Engineer: A lone aspartate carries the only charge in a largely nonpolar patch of helix and loops on glutaredoxin from Sedimenticola. The binder is an antibody Fv.

The target sequence is: MQIELFSSPGCGRCGETAALLEELVLDLDRADIHWRLVDVIEELDYAVALGVLATPAIAIGGRLVHTGAPGRRRLRELIEEAGDG

The starting Fv is: VH: QVQLVQSGAEVKKPGASVKVSCKASGYTFDSHAISWVRQAPGQGIEWMGWIHPKYDAANYAQKVQGRVTMTTDRSTSTAYMDLRSLRSDDTAVYYCARNDHEIDSSGNLIFTLDVWGQGTTVTVSS VL: DVVMTQSPLSLPVTLGQPASISCRSSQSLQNSNGISLLNWFQQRPGQSPRRLIYKASTRASGVPDRFSGSGSGTDFTLKISRVEAEDVGFYYCMQTIQLPFTFGGGTKVEIK

Backbone model:
Amino acid sequence: MQIELFSSPGCGRCGETAALLEELVLDLDRADIHWRLVDVIEELDYAVALGVLATPAIAIGGRLVHTGAPGRRRLRELIEEAGDG
Amino acid sequence: QVQLVQSGAEVKKPGASVKVSCKASGYTFDSHAISWVRQAPGQGIEWMGWIHPKYDAANYAQKVQGRVTMTTDRSTSTAYMDLRSLRSDDTAVYYCARNDHEIDSSGNLIFTLDVWGQGTTVTVSS
Amino acid sequence: DVVMTQSPLSLPVTLGQPASISCRSSQSLQNSNGISLLNWFQQRPGQSPRRLIYKASTRASGVPDRFSGSGSGTDFTLKISRVEAEDVGFYYCMQTIQLPFTFGGGTKVEIK
Repeated sequence: MQIELFSSPGCGRCGETAALLEELVLDLDRADIHWRLVDVIEELDYAVALGVLATPAIAIGGRLVHTGAPGRRRLRELIEEAGDG
Repeated sequence: QVQLVQSGAEVKKPGASVKVSCKASGYTFDSHAISWVRQAPGQGIEWMGWIHPKYDAANYAQKVQGRVTMTTDRSTSTAYMDLRSLRSDDTAVYYCARNDHEIDSSGNLIFTLDVWGQGTTVTVSS
Repeated sequence: DVVMTQSPLSLPVTLGQPASISCRSSQSLQNSNGISLLNWFQQRPGQSPRRLIYKASTRASGVPDRFSGSGSGTDFTLKISRVEAEDVGFYYCMQTIQLPFTFGGGTKVEIK
């Protein structure tokens, strides 16, 4: 499972979302979960392709699943829902 | 000059499928997504979704989810919209439109529909 | 979904006179940088839509300066300072703050 956090230089809530995602991935302790930070400036065509309208945004398995900064419960739900496949 | 040229009008029976083409020219095809919208007679305009040719990635509006497939052929710079299980209320003019985008100083993506095809009339009647 | 409401539905005007079209959204169209993600399109009879205005007030290339957009947040206006015969047709607003993109119901401009 690949989780991608879309961020930008001007994003005020991207840092807290990244910290939350790191904490959650560690808590889940699954060897098949990987995540990366995606700078929308550096990967503009990819961000456009997924329909990223604002940062932060979260994609799982190459599909946008959330726009904005989710709470911990919501982020956990998104990860668990993707894992049910 | 950026241009989107669509395939000709179609007449279909309920239950059939239609595939509309949209040939792009005057820009790098895989640099922009292509939106599909429709306009039923006497109705407003409805966005159906988009596809980005570079990643073959599509986003569909929920109203048409499950009945529409959007694809591209990068070798011919052509986008396609395939609508299945046609109903009489699918009668509309179908447009492709190029998604233009820019980034603001805070890193937000700003989308617009800057160039439109000429439209393809699809008539669904028994 | 963001609901876009236009008024009036029909706008008869005299050639050379101004016209004004309102668009309201069910939620703010401002992004985090304060930019309102509202577009205006013109559709002449029998033609496809043409973009007039984006980002609420930015005129698209090749659009005459008699067209102007104003407003922010939830309340927007398209103005035609001096209506010409070629301006007849339908006008639509569209938001791009979130998916799905949604349009107003349209305003018919006609010469009386």

Analyst: All structures and binding effects here are computed, not measured. Numbering runs sequentially along each chain. HC and LC mark the antibody's heavy and light chains, and unmarked residues are the target's. Initially, HC CDR2 covers the helix around that aspartate, Asp45, while HC CDR3 reaches from Leu44 to the Leu53 loop.

Engineer: What do HC Asn59→Ser and HC Gly107→Arg do?

Analyst: They are expected to hurt. The serine gives up faint contacts around Leu50. The arginine rests against Ile41, but neighboring HC Ser106 loses its hydrogen bond to the Ser8 backbone, so a long side chain may disturb this turn.

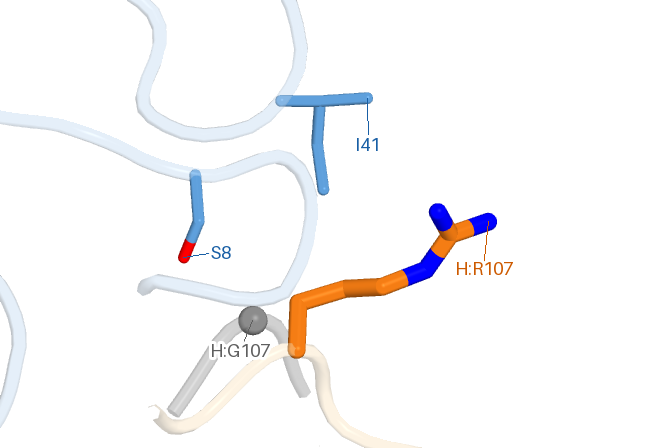
HC Gly107→Arg is shown near Ser8 and Ile41, with the old residue gray, the new orange and the target blue. Throughout, dashed lines are the polar contacts of just the one model drawn; the text follows the consensus of the predictions, so the two can differ.

Engineer: And HC His52→Lys with LC Leu99→Gln?

Analyst: Predicted binding is about unchanged. The lysine forms a salt bridge with Asp45, and the glutamine hydrogen-bonds to the Gly51 backbone. Lost packing on Ala47 and Ala49 may offset the gains.

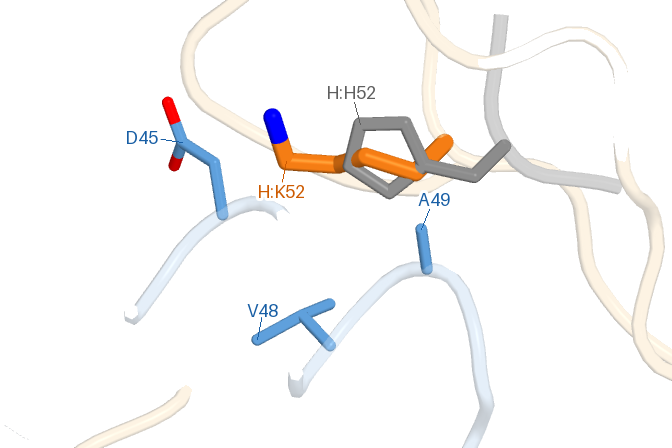
HC His52→Lys is shown with Asp45, Val48 and Ala49.

Engineer: How about HC Asn108→Thr with HC Leu109→Tyr?

Analyst: This candidate is predicted to bind far worse, with no reliable placement on the target. The original leucine nestles against Ala47, Val52 and Leu53 and makes a backbone hydrogen bond with Leu53. Tyrosine's hydroxyl may suit that greasy hollow poorly, though the threonine could also contribute.

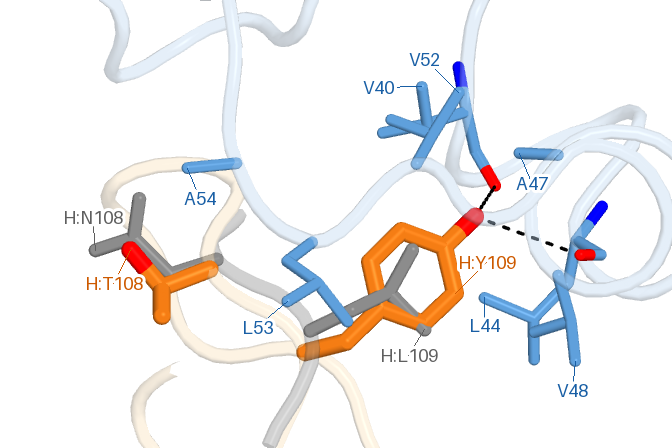
HC Leu109→Tyr and HC Asn108→Thr appear beside Ala47, Val52, Leu53 and Ala54.

Engineer: Suppose we combine HC Ser31→Arg, HC Asn59→Ser, HC Ser106→Tyr and HC Leu109→Phe.

Analyst: The set is expected to hurt. Phenylalanine keeps leucine's contacts and adds Val40, Leu44 and Val48. However, the tyrosine loses the bond to Ser8, the new serine makes no lasting contact, and the arginine only grazes Asp45. No single swap can be blamed.

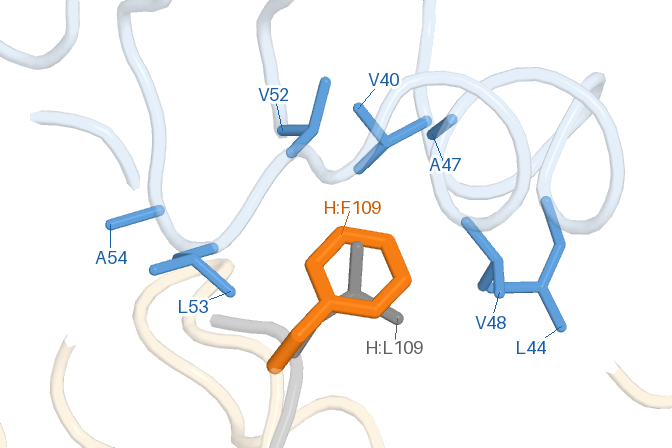
HC Leu109→Phe is shown among Val40, Leu44, Ala47, Val48, Val52 and Leu53.

Engineer: What about HC Leu109→Trp alone?

Analyst: Much worse binding is predicted. Leucine's defined seat gives way to an uncertain pose, which suggests the double ring is too bulky for the hollow.

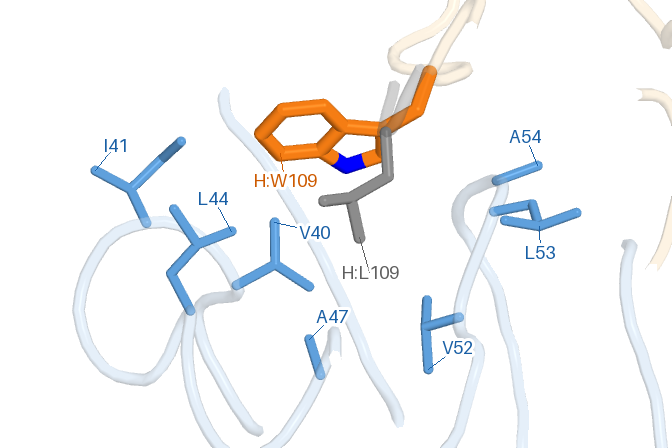
HC Leu109→Trp appears near Val40, Leu44, Ala47, Val52 and Leu53.

Engineer: How do HC Tyr55→Leu and HC Gly107→Ser fare?

Analyst: They are predicted to bind worse. Leucine retains Tyr46 and Ala49 but misses Asp45, which the broader ring covers. The serine only brushes the target, and the HC Ser106 bond to Ser8 disappears again.

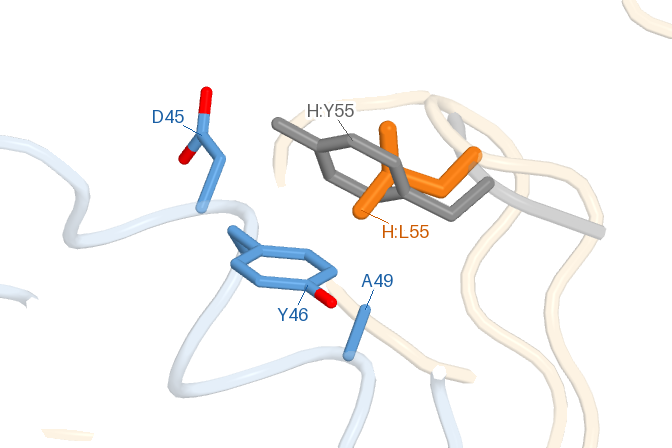
HC Tyr55→Leu is shown with Asp45, Tyr46 and Ala49.

Engineer: And HC Gly107→Ser with HC Leu109→Ala?

Analyst: Expect that pair to hurt. Alanine scarcely reaches Val52 and Leu53, probably leaving the hollow underfilled. Backbone bonds to Leu53 and Ser8 both go.

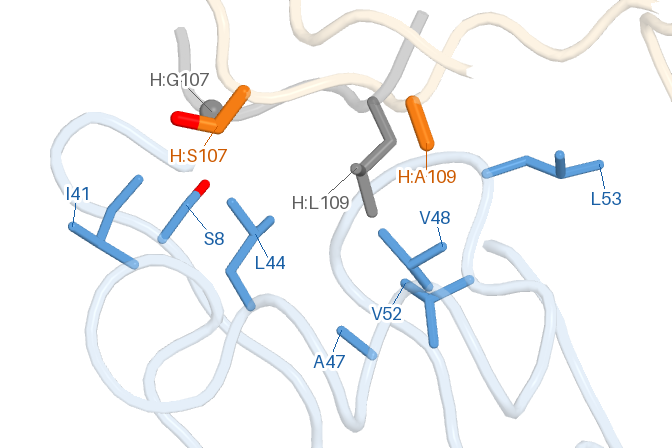
HC Leu109→Ala and HC Gly107→Ser appear near Ser8, Ile41, Val52 and Leu53.

Engineer: What happens with HC Asn108→Ile and HC Leu109→Gln?

Analyst: Predicted binding worsens. Glutamine has the reach, but its polar amide is probably a poor match for these nonpolar walls, which it only skims. The backbone bond to Leu53 is lost, and the isoleucine finds no steady partner.

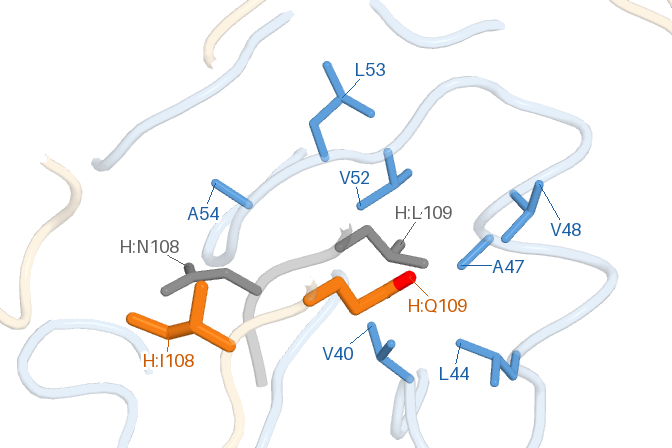
HC Leu109→Gln and HC Asn108→Ile are shown with Leu44, Val48, Val52, Leu53 and Ala54.

Engineer: Consider HC Tyr55→Phe, HC Gly107→Asp, HC Leu109→Glu and HC Phe111→Asn.

Analyst: Together they are expected to hurt badly, and no dependable pose emerges. Two side chains that cover Leu53 and its neighbors turn polar or charged, plausibly stripping the interface of its hydrophobic center.

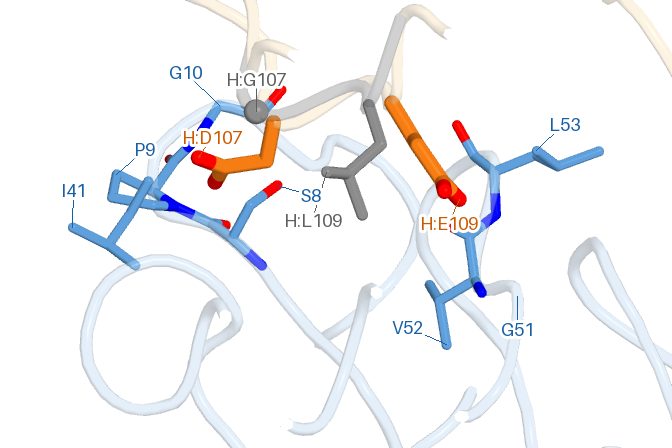
HC Leu109→Glu and HC Gly107→Asp are overlaid on the earlier design's pose, near Ser8, Ile41, Val52 and Leu53.

Engineer: What does LC Leu99→Tyr do by itself?

Analyst: It is expected to help, and this candidate becomes the current lead. Where leucine just grazes Leu53, tyrosine lies against it and hydrogen-bonds to the Gly51 backbone. A ring with a polar tip seems to serve both purposes, outweighing HC Leu109's lost hold on Leu53.

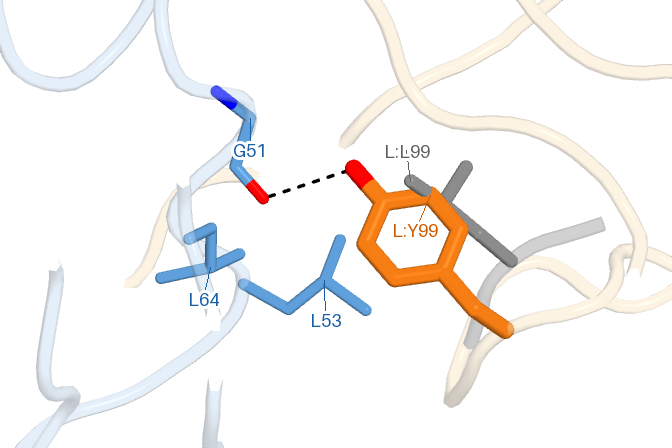
LC Leu99→Tyr is shown with Gly51, Leu53 and Leu64.

Engineer: On that background, what about HC Leu109→Phe with HC Phe111→Tyr?

Analyst: The pair is predicted to bind better, so both swaps carry forward. Phenylalanine extends leucine's packing to Val40, Leu44 and Leu53 and restores the Leu53 backbone bond. Tyrosine keeps Val48 and Leu53 while adding a hydrogen bond to the Val52 backbone. HC Gly107 also bonds to Thr55, as the Ser8 bond lapses. Either swap, or both, could supply the gain.

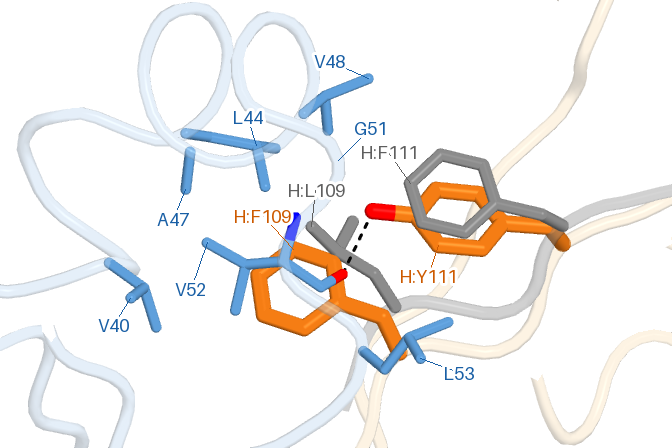
HC Leu109→Phe and HC Phe111→Tyr appear with Val40, Leu44, Val48, Val52 and Leu53.

Engineer: And HC Asn108→His?

Analyst: It is expected to hurt relative to the current lead. Histidine settles on Ala54, which asparagine only brushes, but HC Gly107 loses its bond to Thr55. The ring may shift the loop unfavorably.

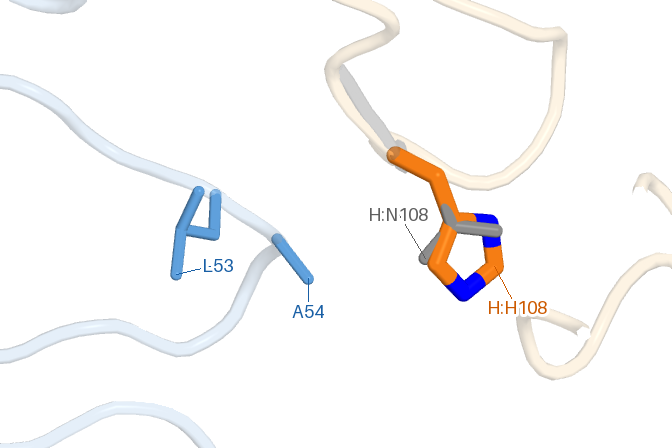
HC Asn108→His is shown beside Leu53 and Ala54.

Engineer: What follows from HC Tyr111→Phe with LC Tyr99→Phe?

Analyst: Worse predicted binding. Both rings keep most of their packing, but without hydroxyls they cannot bond to the Val52 and Gly51 backbone. At least one of those bonds probably matters.

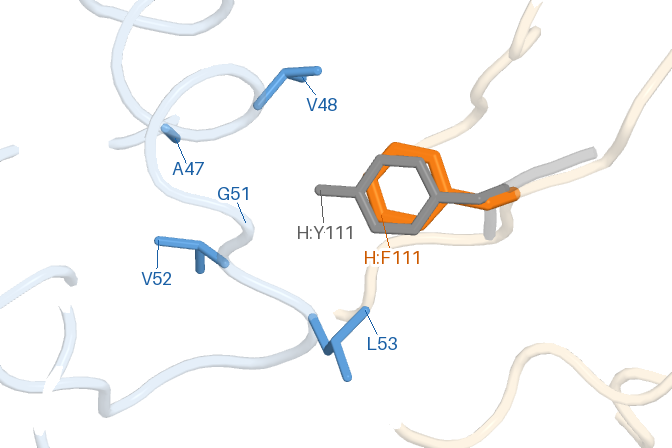
HC Tyr111→Phe appears with Val48, Gly51, Val52 and Leu53.

Engineer: Take HC Tyr55→Arg, HC Ile103→Leu, HC Phe109→Leu and LC Ile97→Tyr.

Analyst: That candidate is predicted to bind worse. HC Leu109 covers less of the hollow and drops the Leu53 backbone bond. The arginine misses Asp45 despite its charge, and HC Lys54 loses its salt bridge there. HC Leu103 adds Ile41, apparently too little compensation, while LC Tyr97 remains peripheral.

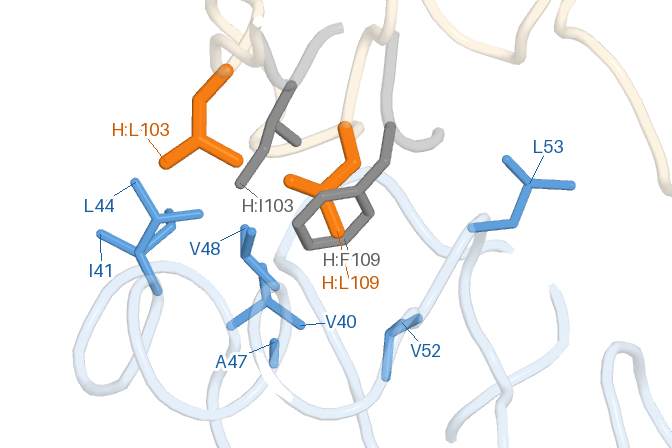
HC Phe109→Leu and HC Ile103→Leu are shown with Val40, Ile41, Leu44, Val52 and Leu53.

Engineer: How about HC His52→Lys, HC Lys54→Trp, HC Ala57→Phe and HC His101→Tyr?

Analyst: These are expected to hurt greatly. The new lysine takes over the Asp45 salt bridge, but tryptophan makes no stable contact. Phenylalanine adds Leu50, and tyrosine keeps histidine's partners. HC CDR3 loosens at Leu44, Ala47 and Thr55, perhaps because of the added bulk, though the contacts hardly explain so large a drop.

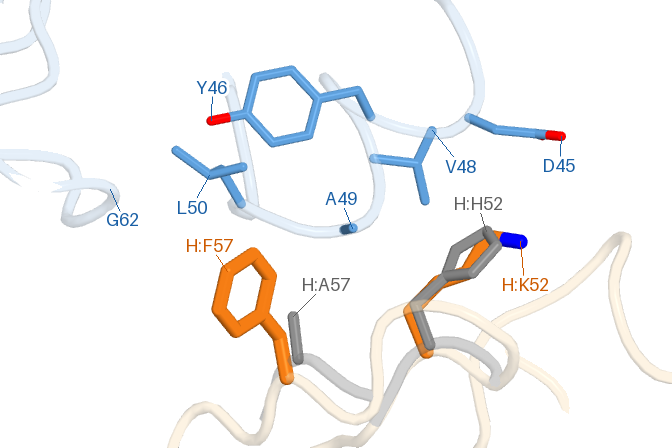
HC His52→Lys and HC Ala57→Phe appear near Asp45, Val48, Ala49 and Leu50.

Engineer: And HC Tyr55→Phe, HC His101→Val, HC Asn108→Gln and LC Ile97→Leu?

Analyst: Better binding is predicted, making this the current lead. Glutamine, longer than asparagine, hydrogen-bonds to the Leu53 backbone, and HC Trp50 gains a bond to the Val48 backbone. Phenylalanine preserves tyrosine's contacts, valine keeps Leu44 but releases Val48, and the leucine still only grazes Leu53. The new bonds may outweigh the losses, including the Thr55 bond, but no swap is isolated.

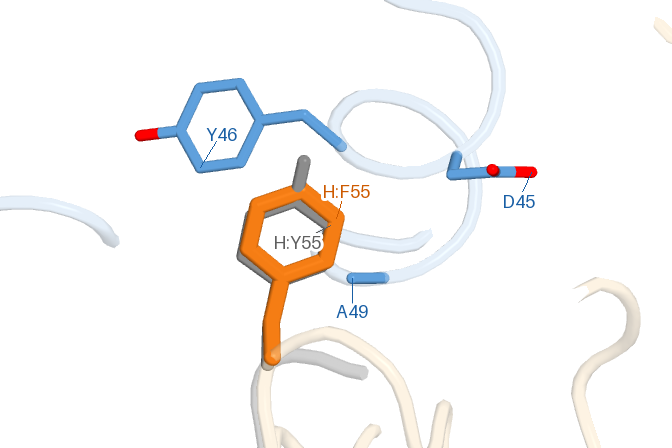
HC Tyr55→Phe is shown with Asp45, Tyr46 and Ala49.

Engineer: What about HC Ser31→Asn?

Analyst: It makes essentially no predicted difference and is not kept. Both side chains sit at the rim, in only glancing contact with Asp45.

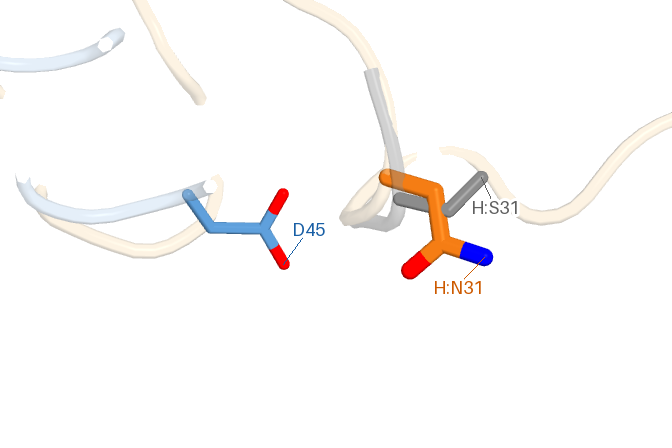
HC Ser31→Asn appears beside Asp45.

Engineer: Which design comes out best?

Analyst: The one combining HC Phe55, HC Val101, HC Gln108, HC Phe109, HC Tyr111, LC Leu97 and LC Tyr99. It is predicted to bind far better than the start, with a confidently modelled interface that does include the HC Gly107 bond to Thr55.

Its sequence is: VH: QVQLVQSGAEVKKPGASVKVSCKASGYTFDSHAISWVRQAPGQGIEWMGWIHPKFDAANYAQKVQGRVTMTTDRSTSTAYMDLRSLRSDDTAVYYCARNDVEIDSSGQFIYTLDVWGQGTTVTVSS VL: DVVMTQSPLSLPVTLGQPASISCRSSQSLQNSNGISLLNWFQQRPGQSPRRLIYKASTRASGVPDRFSGSGSGTDFTLKISRVEAEDVGFYYCMQTLQYPFTFGGGTKVEIK

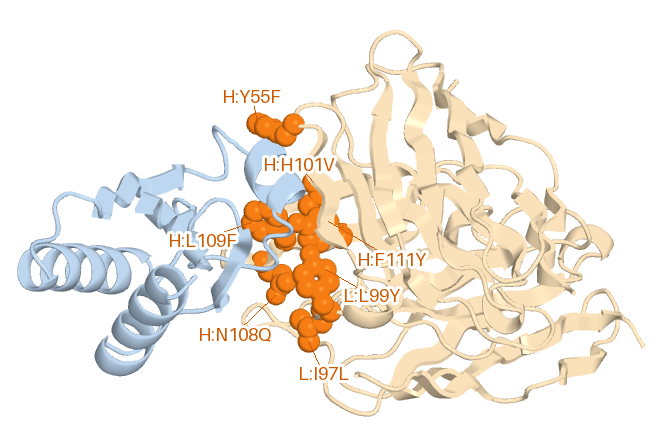
The final complex shows the target in pale blue, the binder in pale orange and the changed side chains as orange spheres.

Engineer: So what does this target want?

Analyst: The predictions favor hydrophobic packing surrounded by hydrogen bonds to the target's backbone. The best design fills the hollow by Val40, Ala47, Val52 and Leu53 with HC Phe109. HC Tyr111 and LC Tyr99 cover Leu53 while bonding to Val52 and Gly51, and HC Gln108 and HC Trp50 bond to Leu53 and Val48. On the helix, the favored arrangement has HC Lys54 and HC His52 meeting Asp45, a ring at HC 55, and aliphatic side chains at HC 101 and HC 103 against Leu44.

The predictions disfavor tryptophan at HC 109 and removing both tyrosine hydroxyls. With less certainty, since other swaps accompany them, they also argue against tiny or polar residues at HC 109, replacing HC Gly107, and piling bulk into HC CDR2.